Scientist: The starting design is an antibody Fv against a DUF2249 domain-containing protein from Pseudomonadota.

Target: MEGSDEILVDARGLAAPEPLERVMDALDTLGPGQTIRLLLHREPFPLYELLAERGYAHATHEDVEGNYVILIRSSHDPTAPPARE

Starting design: VH: DVQLQESGPSLVKPSQTLSLTCSVTGDTDPFDPLSWIRKFPGNRLEYMGYVWYSGLTKYNPSLKSRISITRDTSKNQYYLDLNSVTTEDTATYYCANVNGEYWGQGTLVTVSA VL: DIVLTQSPATLSVTPGNSVSLSCRASQSVSNYLHWYQQKSHESPRLLIKAASKRVSGIPSRFSGSGSGTDFTLSINSVETEDFGMYFCQQLKKTPYTFGGGTKLEIK

A model of the two together, with the target as the first chain:
């Protein structure tokens, strides 16, 4: 069941308000050991602070095509990777 | 292309509410909220706060009791209300996306009796 | 609030010379730091985002570096169009504060 450990949210090219709602919905369903993989065209600085306030950690990298990949986990999940600073 | 334009009164009396509108044209990024920023005489910039398209807001604590940022998605407009103004609120007011890529032209608001 | 201290407050330079502008944060902002130029009677113009990423259309003579608390904007071979105010802004923690600015002026 390795596919169930990751929740994909591909928000590239979507208009407001749908992408934020999808991220918030995914956060509500996030369980222990699960990771949200969020795909975006731009780096979402305000989202990072929102996540931290709600007890989530993130790690961001840019893929070879220039997309932003944000990995989100609960900050209190002992299996979560440390947030990138 | 995204364009932002501030509008509202240029003169407000002390103790009144300063109300400004930011009109937005073009497609905006859903993860990039709309900010209000002001520049005082002497070139000091102050971040006032932002609003997500969903209506979720974040305000500068120094303004928290006086500020309200709202939006009307059907008009693609964003609003700043600042209550109980004093002459210290005289500034040029800008709307901008949080990432700072798009700014309005700015509107000078003078608070004077 | 995270305080950004820019130095020097004023920098006089002969066109053709290179300069560096400093922005120091009171606590770590990671790389969540933007640089802007603002000329008289204009809105701020984003030059560099995320400490080092030059915005499309910005001349290559502009570059940014640093992370954590110490950041630098470099302008190689200053041109007459570069004179004006330069501001840094942190996007780590609300309020997303600005530095006090550096005025770049002709010597």
């Amino acid at each position: 069941m390795e596919g169930s450990d990751e929740i994909l949210v591909d928000a590239r090219g979507l208009a407001a308000p749908e992408p934020l709602e999808r991220v918030m919905d995914a956060l509500d369903t996030l369980g222990p050991g699960q990771t949200i993989r969020l795909l975006l065209h731009r780096e979402p600085f305000p989202l990072y602070e929102l996540l931290a306030e709600r007890g989530y950690a993130h790690a961001t990298h840019e893929d070879v095509e220039g997309n932003y990949v944000i990995l989100i986990r609960s900050s209190h999940d002992p299996t979560a990777p440390p947030a990138r600073e | 292309d995204v364009q932002l334009q501030e509008s509202g009164p240029s003169l407000v009396k002390p103790s009144q509410t300063l109300s400004l509108t930011c009109s937005v044209t073009g497609d905006t990024d859903p993860f990039d909220p709309l900010s209000w920023i002001r520049k005082f005489p002497g070139n000091r910039l102050e971040y006032m706060g932002y609003v997500w398209y969903s209506g979720l807001t974040k305000y500068n604590p120094s303004l928290k009791s006086r500020i309200s940022i709202t939006r009307d998605t059907s008009k693609n407009q964003y609003y700043l209300d600042l209550n109980s103004v004093t002459t210290e609120d005289t500034a040029t007011y800008y709307c901008a996306n949080v990432n700072g890529e798009y700014w309005g032209q700015g509107t000078l608001v003078t608070v004077s009796a | 609030d995270i305080v950004l201290t820019q130095s020097p407050a004023t920098l006089s330079v002969t066109p053709g010379n290179s300069v560096s502008l400093s922005c120091r944060a009171s606590q770590s902002v990671s790389n969540y730091l933007h640089w802007y130029q603002q000329k008289s009677h204009e809105s701020p113009r984003l030059l560099i985002k995320a400490a080092s990423k030059r915005v499309s259309g910005i001349p290559s003579r502009f570059s940014g570096s640093g992370s954590g608390t110490d950041f630098t904007l470099s302008i190689n071979s200053v041109e007459t169009e570069d004179f004006g105010m330069y501001f840094c802004q942190q996007l780590k923690k609300t309020p997303y504060t600005f530095g006090g600015g550096t005025k770049l002026e002709i010597k």

How does it sit?

Colleague: The structures and outcomes here all come from computation, and none has been measured. Numbering runs sequentially along each chain. Heavy-chain Phe31 in CDR-H1 occupies a hydrophobic pocket that includes target Pro19, Leu20, Leu40 and Leu47, while heavy-chain Trp52 in CDR-H2 covers target Leu20, Pro46 and Leu47. Heavy-chain Asn99 in CDR-H3, light-chain Tyr32 in CDR-L1 and light-chain Leu91 in CDR-L3 gather around target Phe45. Polar contacts reach target Arg42, Glu49 and Glu53. This design is our first reference, the best so far, on which each step builds.

Scientist: What does heavy-chain p.Phe31Leu + p.Asn99Phe + light-chain p.Tyr32Leu do?

Colleague: Predicted affinity is about the same, so the reference stays. Leu31 fills less of the pocket, Phe99 trades a hydrogen bond to the target Glu43 backbone for wider packing, and Leu32 loses target Tyr48 and His58. Gains and losses may cancel.

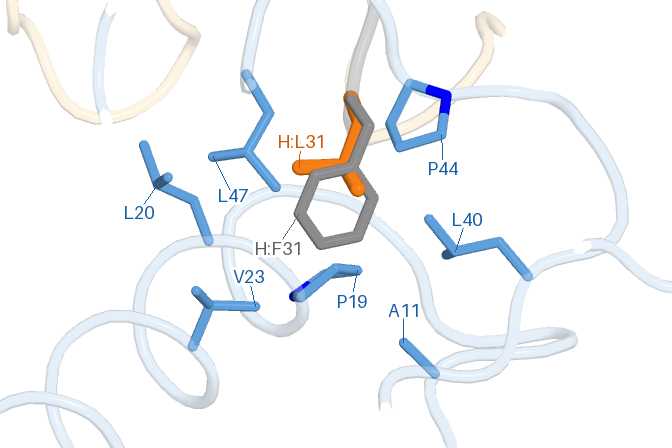
Heavy-chain p.Phe31Leu, old side chain gray and new orange, with target residues including Pro19, Leu20 and Leu40 in blue. In every panel, a dashed line is a polar contact in that particular model; the text counts only contacts that most of the models share.

Scientist: And heavy-chain p.Leu56Ile + p.Lys58Arg + light-chain p.Thr94Ser?

Colleague: Predicted affinity holds level, and nothing is kept. In CDR-H2, Arg58 forms salt bridges with both target Glu49 and Glu53, where lysine reaches only the latter, and Ile56 makes no lasting contact. Ser94 in CDR-L3 loses threonine's side-chain hydrogen bond to target Glu49.

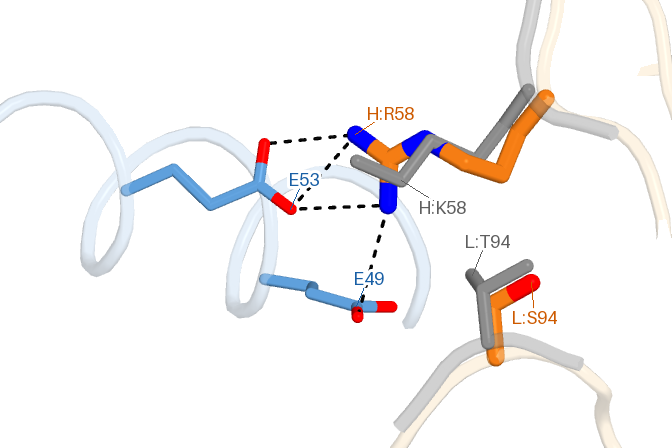
Heavy-chain p.Lys58Arg + light-chain p.Thr94Ser beside target Glu49 and Glu53.

Scientist: What about heavy-chain p.Asp29Asn + p.Leu56Val + p.Lys58Met?

Colleague: Predicted affinity decreases sharply, and the antibody cannot be placed reliably. Asp29 in CDR-H1 and Lys58 supply the reference's salt bridges to target Arg42 and Glu53, so removing both charges is a plausible cause.

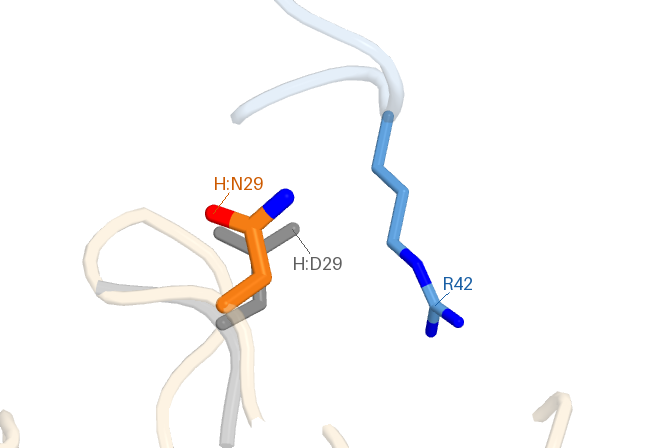
Heavy-chain p.Asp29Asn with target Arg42.

Scientist: How does heavy-chain p.Pro33Phe + light-chain p.Leu91Ile + p.Thr94Asp fare?

Colleague: It leaves predicted affinity essentially unchanged, and the reference stands. Phe33 in CDR-H1 and Ile91 preserve the contacts with target Pro46 and Phe45, respectively. Asp94 keeps its backbone hydrogen bond to target Glu49 but brings like charges together.

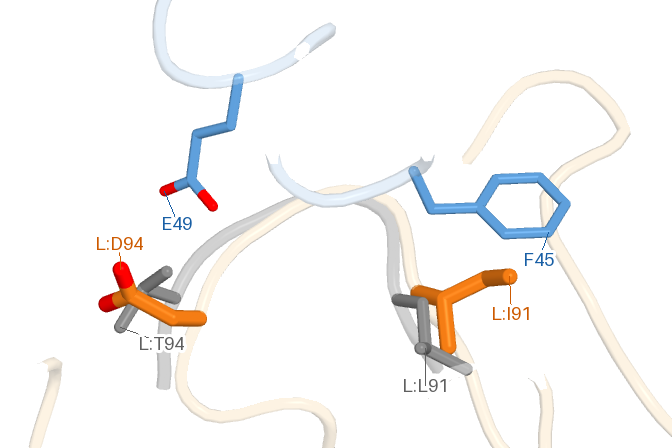
Light-chain p.Leu91Ile + p.Thr94Asp near target Phe45 and Glu49.

Scientist: What follows from heavy-chain p.Pro30Gly + p.Phe31Met + light-chain p.Ser30Gln?

Colleague: Predicted affinity increases, making this the reference. Gly30 only brushes target Ala16 and Pro19, Met31 keeps part of phenylalanine's pocket contacts, and Gln30 loses serine's hydrogen bond to target Glu85. These contacts don't explain the gain; perhaps a more flexible loop and side chain settle with less strain.

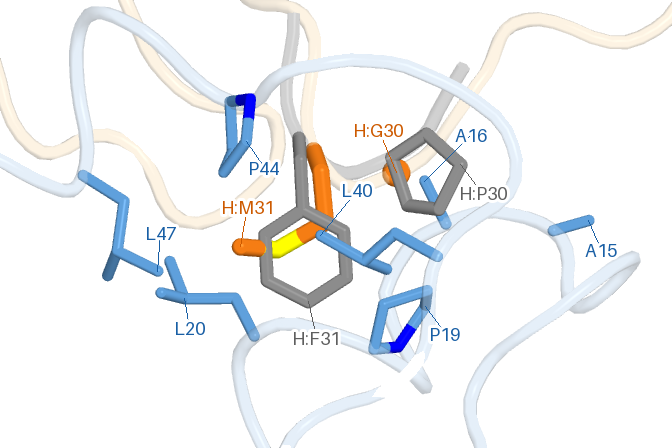
Heavy-chain p.Pro30Gly + p.Phe31Met with target Ala16, Pro19, Leu20 and Leu40.

Scientist: And heavy-chain p.Leu34Trp + p.Ser54Leu + light-chain p.Gln30Ser?

Colleague: This step increases predicted affinity, and all three substitutions carry forward. In CDR-H2, Ser54 hardly reaches target Leu20, whereas leucine rests against target Leu20 and Glu21. Covering that helix surface may help, although Trp34 and the restored Ser30, neither in steady contact, could act indirectly.

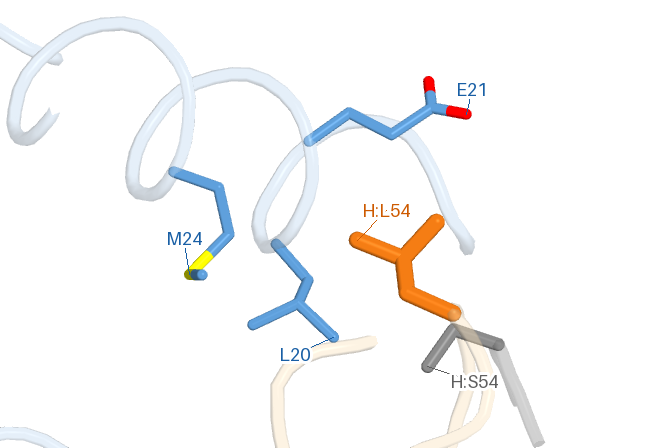
Heavy-chain p.Ser54Leu beside target Leu20, Glu21 and Met24.

Scientist: What about heavy-chain p.Tyr53Phe + p.Leu54Phe + light-chain p.Tyr32Trp?

Colleague: Predicted affinity decreases. Both phenylalanines touch more of the target, but Trp32 lies against target His58 without tyrosine's hydrogen bond. Heavy-chain Tyr50 and Tyr102 also lose their links to target Pro46 and Arg42. The added bulk apparently fails to compensate.

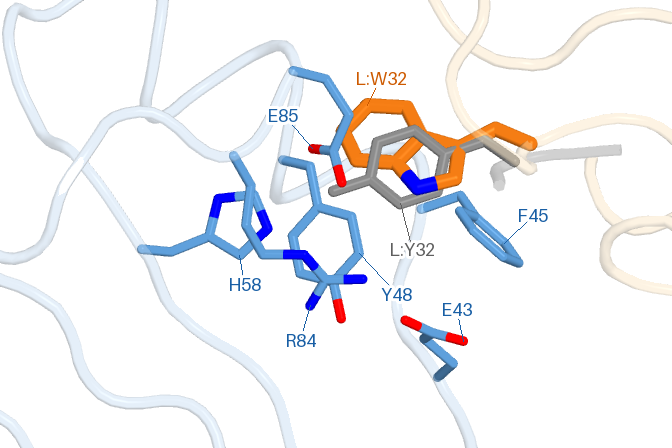
Light-chain p.Tyr32Trp with target Phe45, Tyr48 and His58.

Scientist: How about heavy-chain p.Leu56Trp + light-chain p.Tyr32Met + p.Lys93Tyr?

Colleague: There is a large decrease in predicted affinity. Trp56 extends from target Leu50 to Leu20 and Met24, and Tyr93 remains peripheral. Met32 loses the bond to target His58, and light-chain Tyr96 loses its bond to target Glu49, which may outweigh the extra packing.

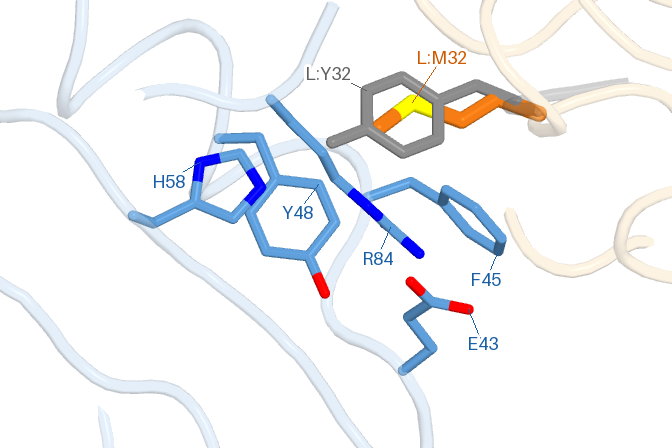
Light-chain p.Tyr32Met near target Phe45, Tyr48 and His58.

Scientist: What does heavy-chain p.Pro33Ala + p.Leu56Ile + p.Lys58Arg do?

Colleague: Predicted affinity increases, giving a new reference. The contacts offer little explanation: Ile56 still meets target Leu50, Arg58 still pairs with target Glu53, and Ala33 eases away from target Pro46. Ile56 and Arg58 also appear in an earlier neutral step, so the background or accompanying substitution probably matters.

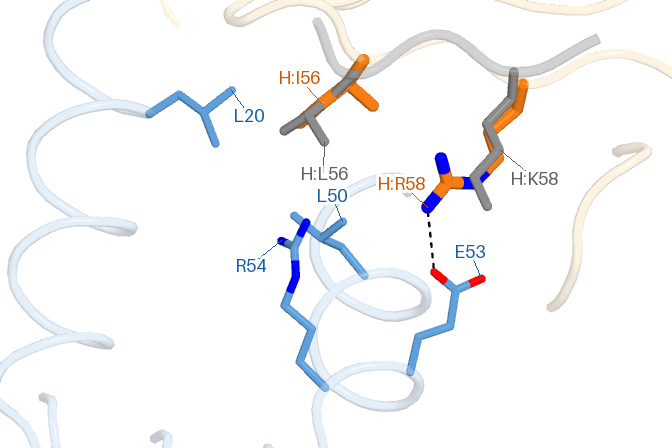
Heavy-chain p.Leu56Ile + p.Lys58Arg with target Leu50 and Glu53.

Scientist: And heavy-chain p.Val98Leu + light-chain p.Tyr32Lys + p.Tyr96Phe?

Colleague: Predicted affinity decreases steeply. Lys32 gains a salt bridge to target Glu43 but gives up target Phe45 and His58, suggesting that charge is a poor replacement for the ring. Leu98 in CDR-H3 picks up target Phe45 as light-chain His34 loses it, while Phe96 makes little contact.

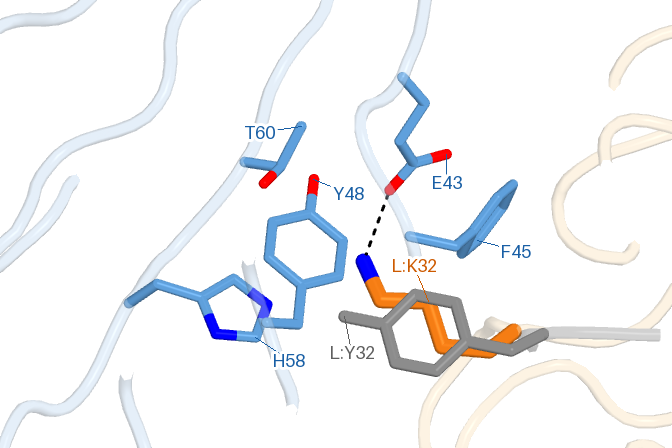
Light-chain p.Tyr32Lys among target Glu43, Phe45, Tyr48 and His58.

Scientist: What happens with heavy-chain p.Met31Trp + p.Trp52Arg + light-chain p.Lys93Tyr?

Colleague: Predicted affinity decreases greatly, with no dependable binding arrangement. Tryptophan may crowd the pocket that methionine occupies, and Arg52 would put a charge against hydrophobic target Leu20, Pro46 and Leu47. Neither explanation is isolated.

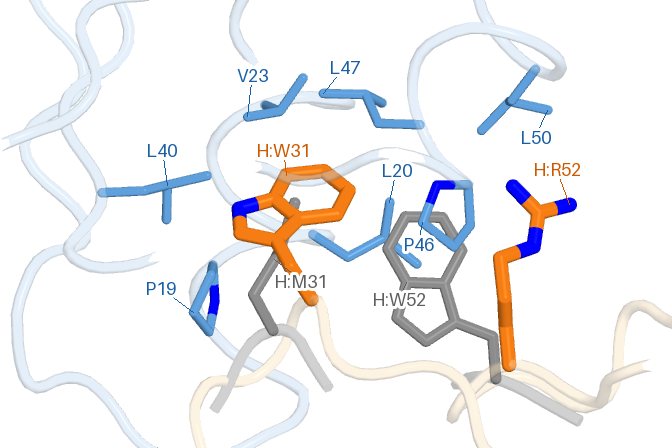
Heavy-chain p.Met31Trp + p.Trp52Arg with target Leu20, Leu40, Pro46 and Leu47.

Scientist: How does heavy-chain p.Gly30Ala + p.Tyr53Phe + light-chain p.Thr94Ser fare?

Colleague: It decreases predicted affinity. Ala30 settles against target Ala15 and Ala16, and Phe53 swaps target Pro17 for Leu20. However, heavy-chain Met31, Trp52 and Leu54 all lose that leucine, which suggests the loops shift. Ser94 again lacks the side-chain bond to target Glu49.

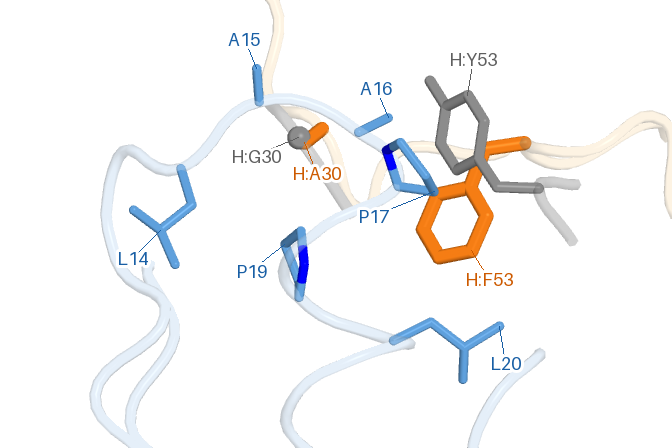
Heavy-chain p.Gly30Ala + p.Tyr53Phe near target Ala15, Ala16, Pro17 and Leu20.

Scientist: What about heavy-chain p.Arg58Lys + p.Tyr102Lys + light-chain p.Thr94Gln?

Colleague: The decrease in predicted affinity is large. Lys58 fails to hold target Glu53 here, although it does so in the starting design. Lys102 in CDR-H3 loses the hydrogen bond to target Arg42, and Gln94 bonds to target Glu49 only through its backbone. New hydrogen bonds elsewhere seem not to offset these losses.

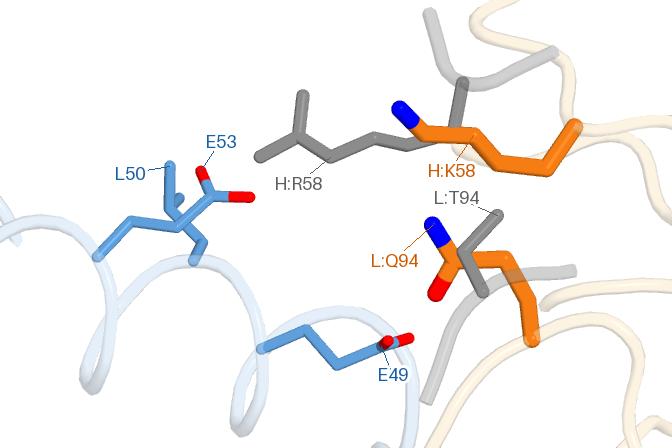
Heavy-chain p.Arg58Lys + light-chain p.Thr94Gln with target Glu49, Leu50 and Glu53.

Scientist: And heavy-chain p.Met31Phe + p.Ile56Leu + light-chain p.Thr94Ser?

Colleague: Predicted affinity decreases markedly, even though Phe31 adds contacts with target Pro44 and Leu47. Leu56 only grazes target Leu50, Ser94 drops a bond to target Glu49, and heavy-chain Leu54 leaves target Glu21. A fuller pocket evidently doesn't guarantee a better prediction.

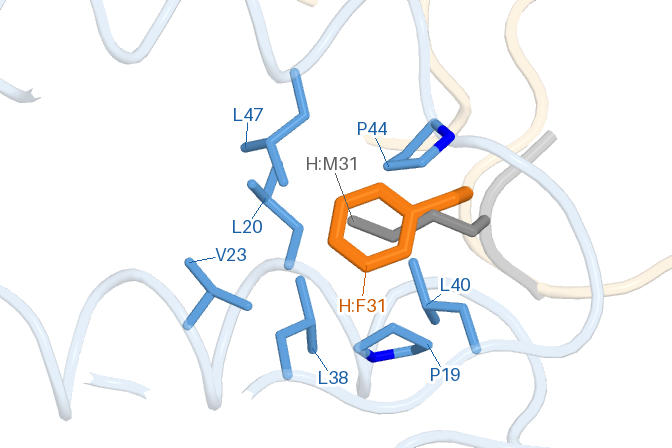
Heavy-chain p.Met31Phe among target Pro19, Leu20, Leu40, Pro44 and Leu47.

Scientist: What comes of heavy-chain p.Tyr50Ala + p.Trp52Phe + light-chain p.Tyr32Trp?

Colleague: Predicted affinity decreases severely, and the antibody's placement becomes uncertain. In the reference, Tyr50 and Trp52 both cover target Pro46. Shrinking them may uncover it, while Trp32 removes the hydroxyl available to target His58.

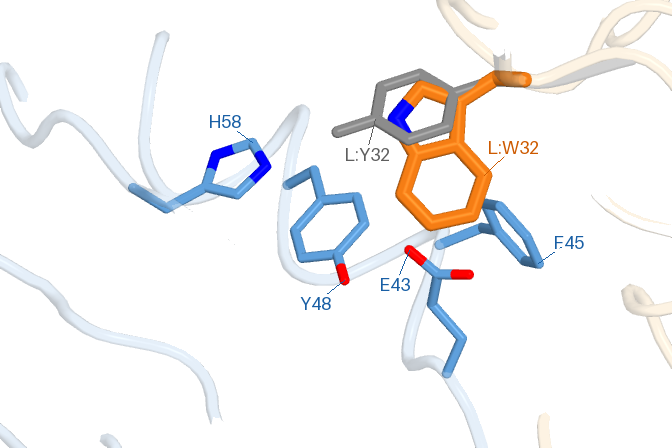
Light-chain p.Tyr32Trp, overlaid on the earlier design's pose, with target Phe45, Tyr48 and His58.

Scientist: How about heavy-chain p.Leu54Ile + p.Asn99Tyr + light-chain p.Tyr32Val?

Colleague: This brings a large decrease in predicted affinity. Ile54 loses target Glu21, and Val32 keeps only target Phe45. Tyr99 spreads across target Arg42, Pro44, Phe45 and Pro46 but sacrifices the bond to the target Glu43 backbone. Broader contact may not repay the lost hydrogen bonds here, though a similar trade is neutral in the first step.

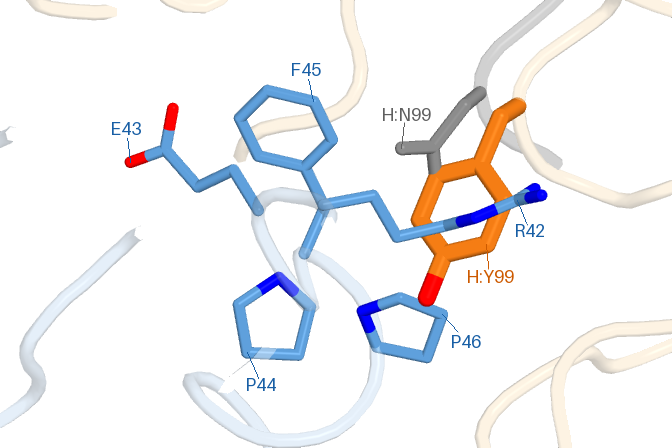
Heavy-chain p.Asn99Tyr beside target Arg42 through Pro46.

Scientist: What does heavy-chain p.Gly30Asn + light-chain p.Ala50Val + p.Tyr96Lys do?

Colleague: Predicted affinity decreases despite new polar contacts. Asn30 bonds to the backbone of target Ala11 and Leu14, and Lys96 pairs with target Glu49, while Val50 in CDR-L2 stays marginal. Heavy-chain Met31 loses target Leu20 and heavy-chain Leu54 loses target Glu21, so the new bonds may come at the expense of packing.

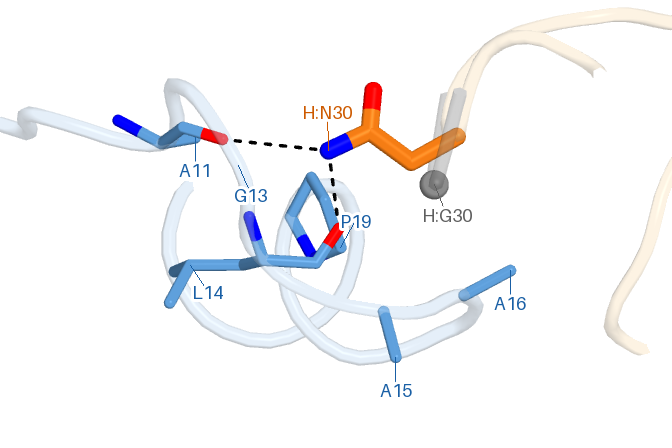
Heavy-chain p.Gly30Asn with target Ala11, Leu14 and Pro19.

Scientist: Which design is best overall?

Colleague: The one carrying heavy-chain p.Pro30Gly + p.Phe31Met + p.Pro33Ala + p.Leu34Trp + p.Ser54Leu + p.Leu56Ile + p.Lys58Arg, with the starting light chain. Its predicted affinity increases greatly over the start, and its interface is modelled with confidence.

Final design: VH: DVQLQESGPSLVKPSQTLSLTCSVTGDTDGMDAWSWIRKFPGNRLEYMGYVWYLGITRYNPSLKSRISITRDTSKNQYYLDLNSVTTEDTATYYCANVNGEYWGQGTLVTVSA VL: DIVLTQSPATLSVTPGNSVSLSCRASQSVSNYLHWYQQKSHESPRLLIKAASKRVSGIPSRFSGSGSGTDFTLSINSVETEDFGMYFCQQLKKTPYTFGGGTKLEIK

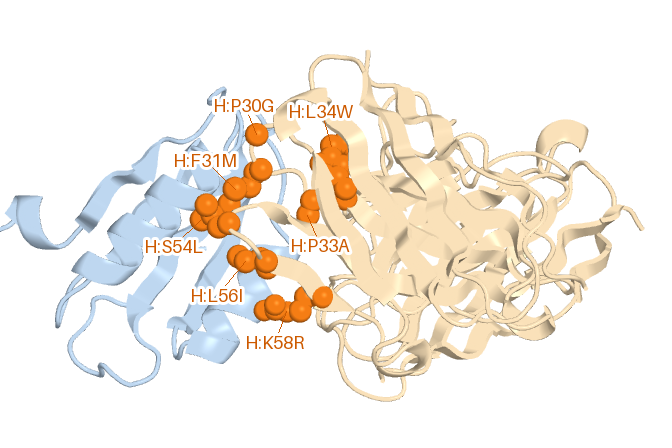
The whole final complex, target pale blue and binder pale orange, with side chains that differ from the start as orange spheres.

Scientist: So what does this target want from a binder?

Colleague: The predictions favor hydrophobic cover of moderate bulk around target Leu20: flexible heavy-chain Met31 beside Gly30, with Leu54 against the helix and Ile56 nearby on target Leu50. They favor aromatic heavy-chain Tyr50 and Trp52 over target Pro46. At target Phe45, they favor heavy-chain Asn99 and light-chain Tyr32, which both pack there and hydrogen-bond nearby. Around that core, the preferred polar partners are heavy-chain Glu101 and Tyr102 for target Arg42, heavy-chain Arg58 for target Glu53, and light-chain Thr94 for target Glu49.

Because the substitutions come in groups, each preference is an inference. Still, the predictions argue against stripping the charges that form salt bridges, shrinking or charging the aromatics over target Pro46, replacing light-chain Tyr32, or adding contacts that pull the heavy-chain loops off target Leu20.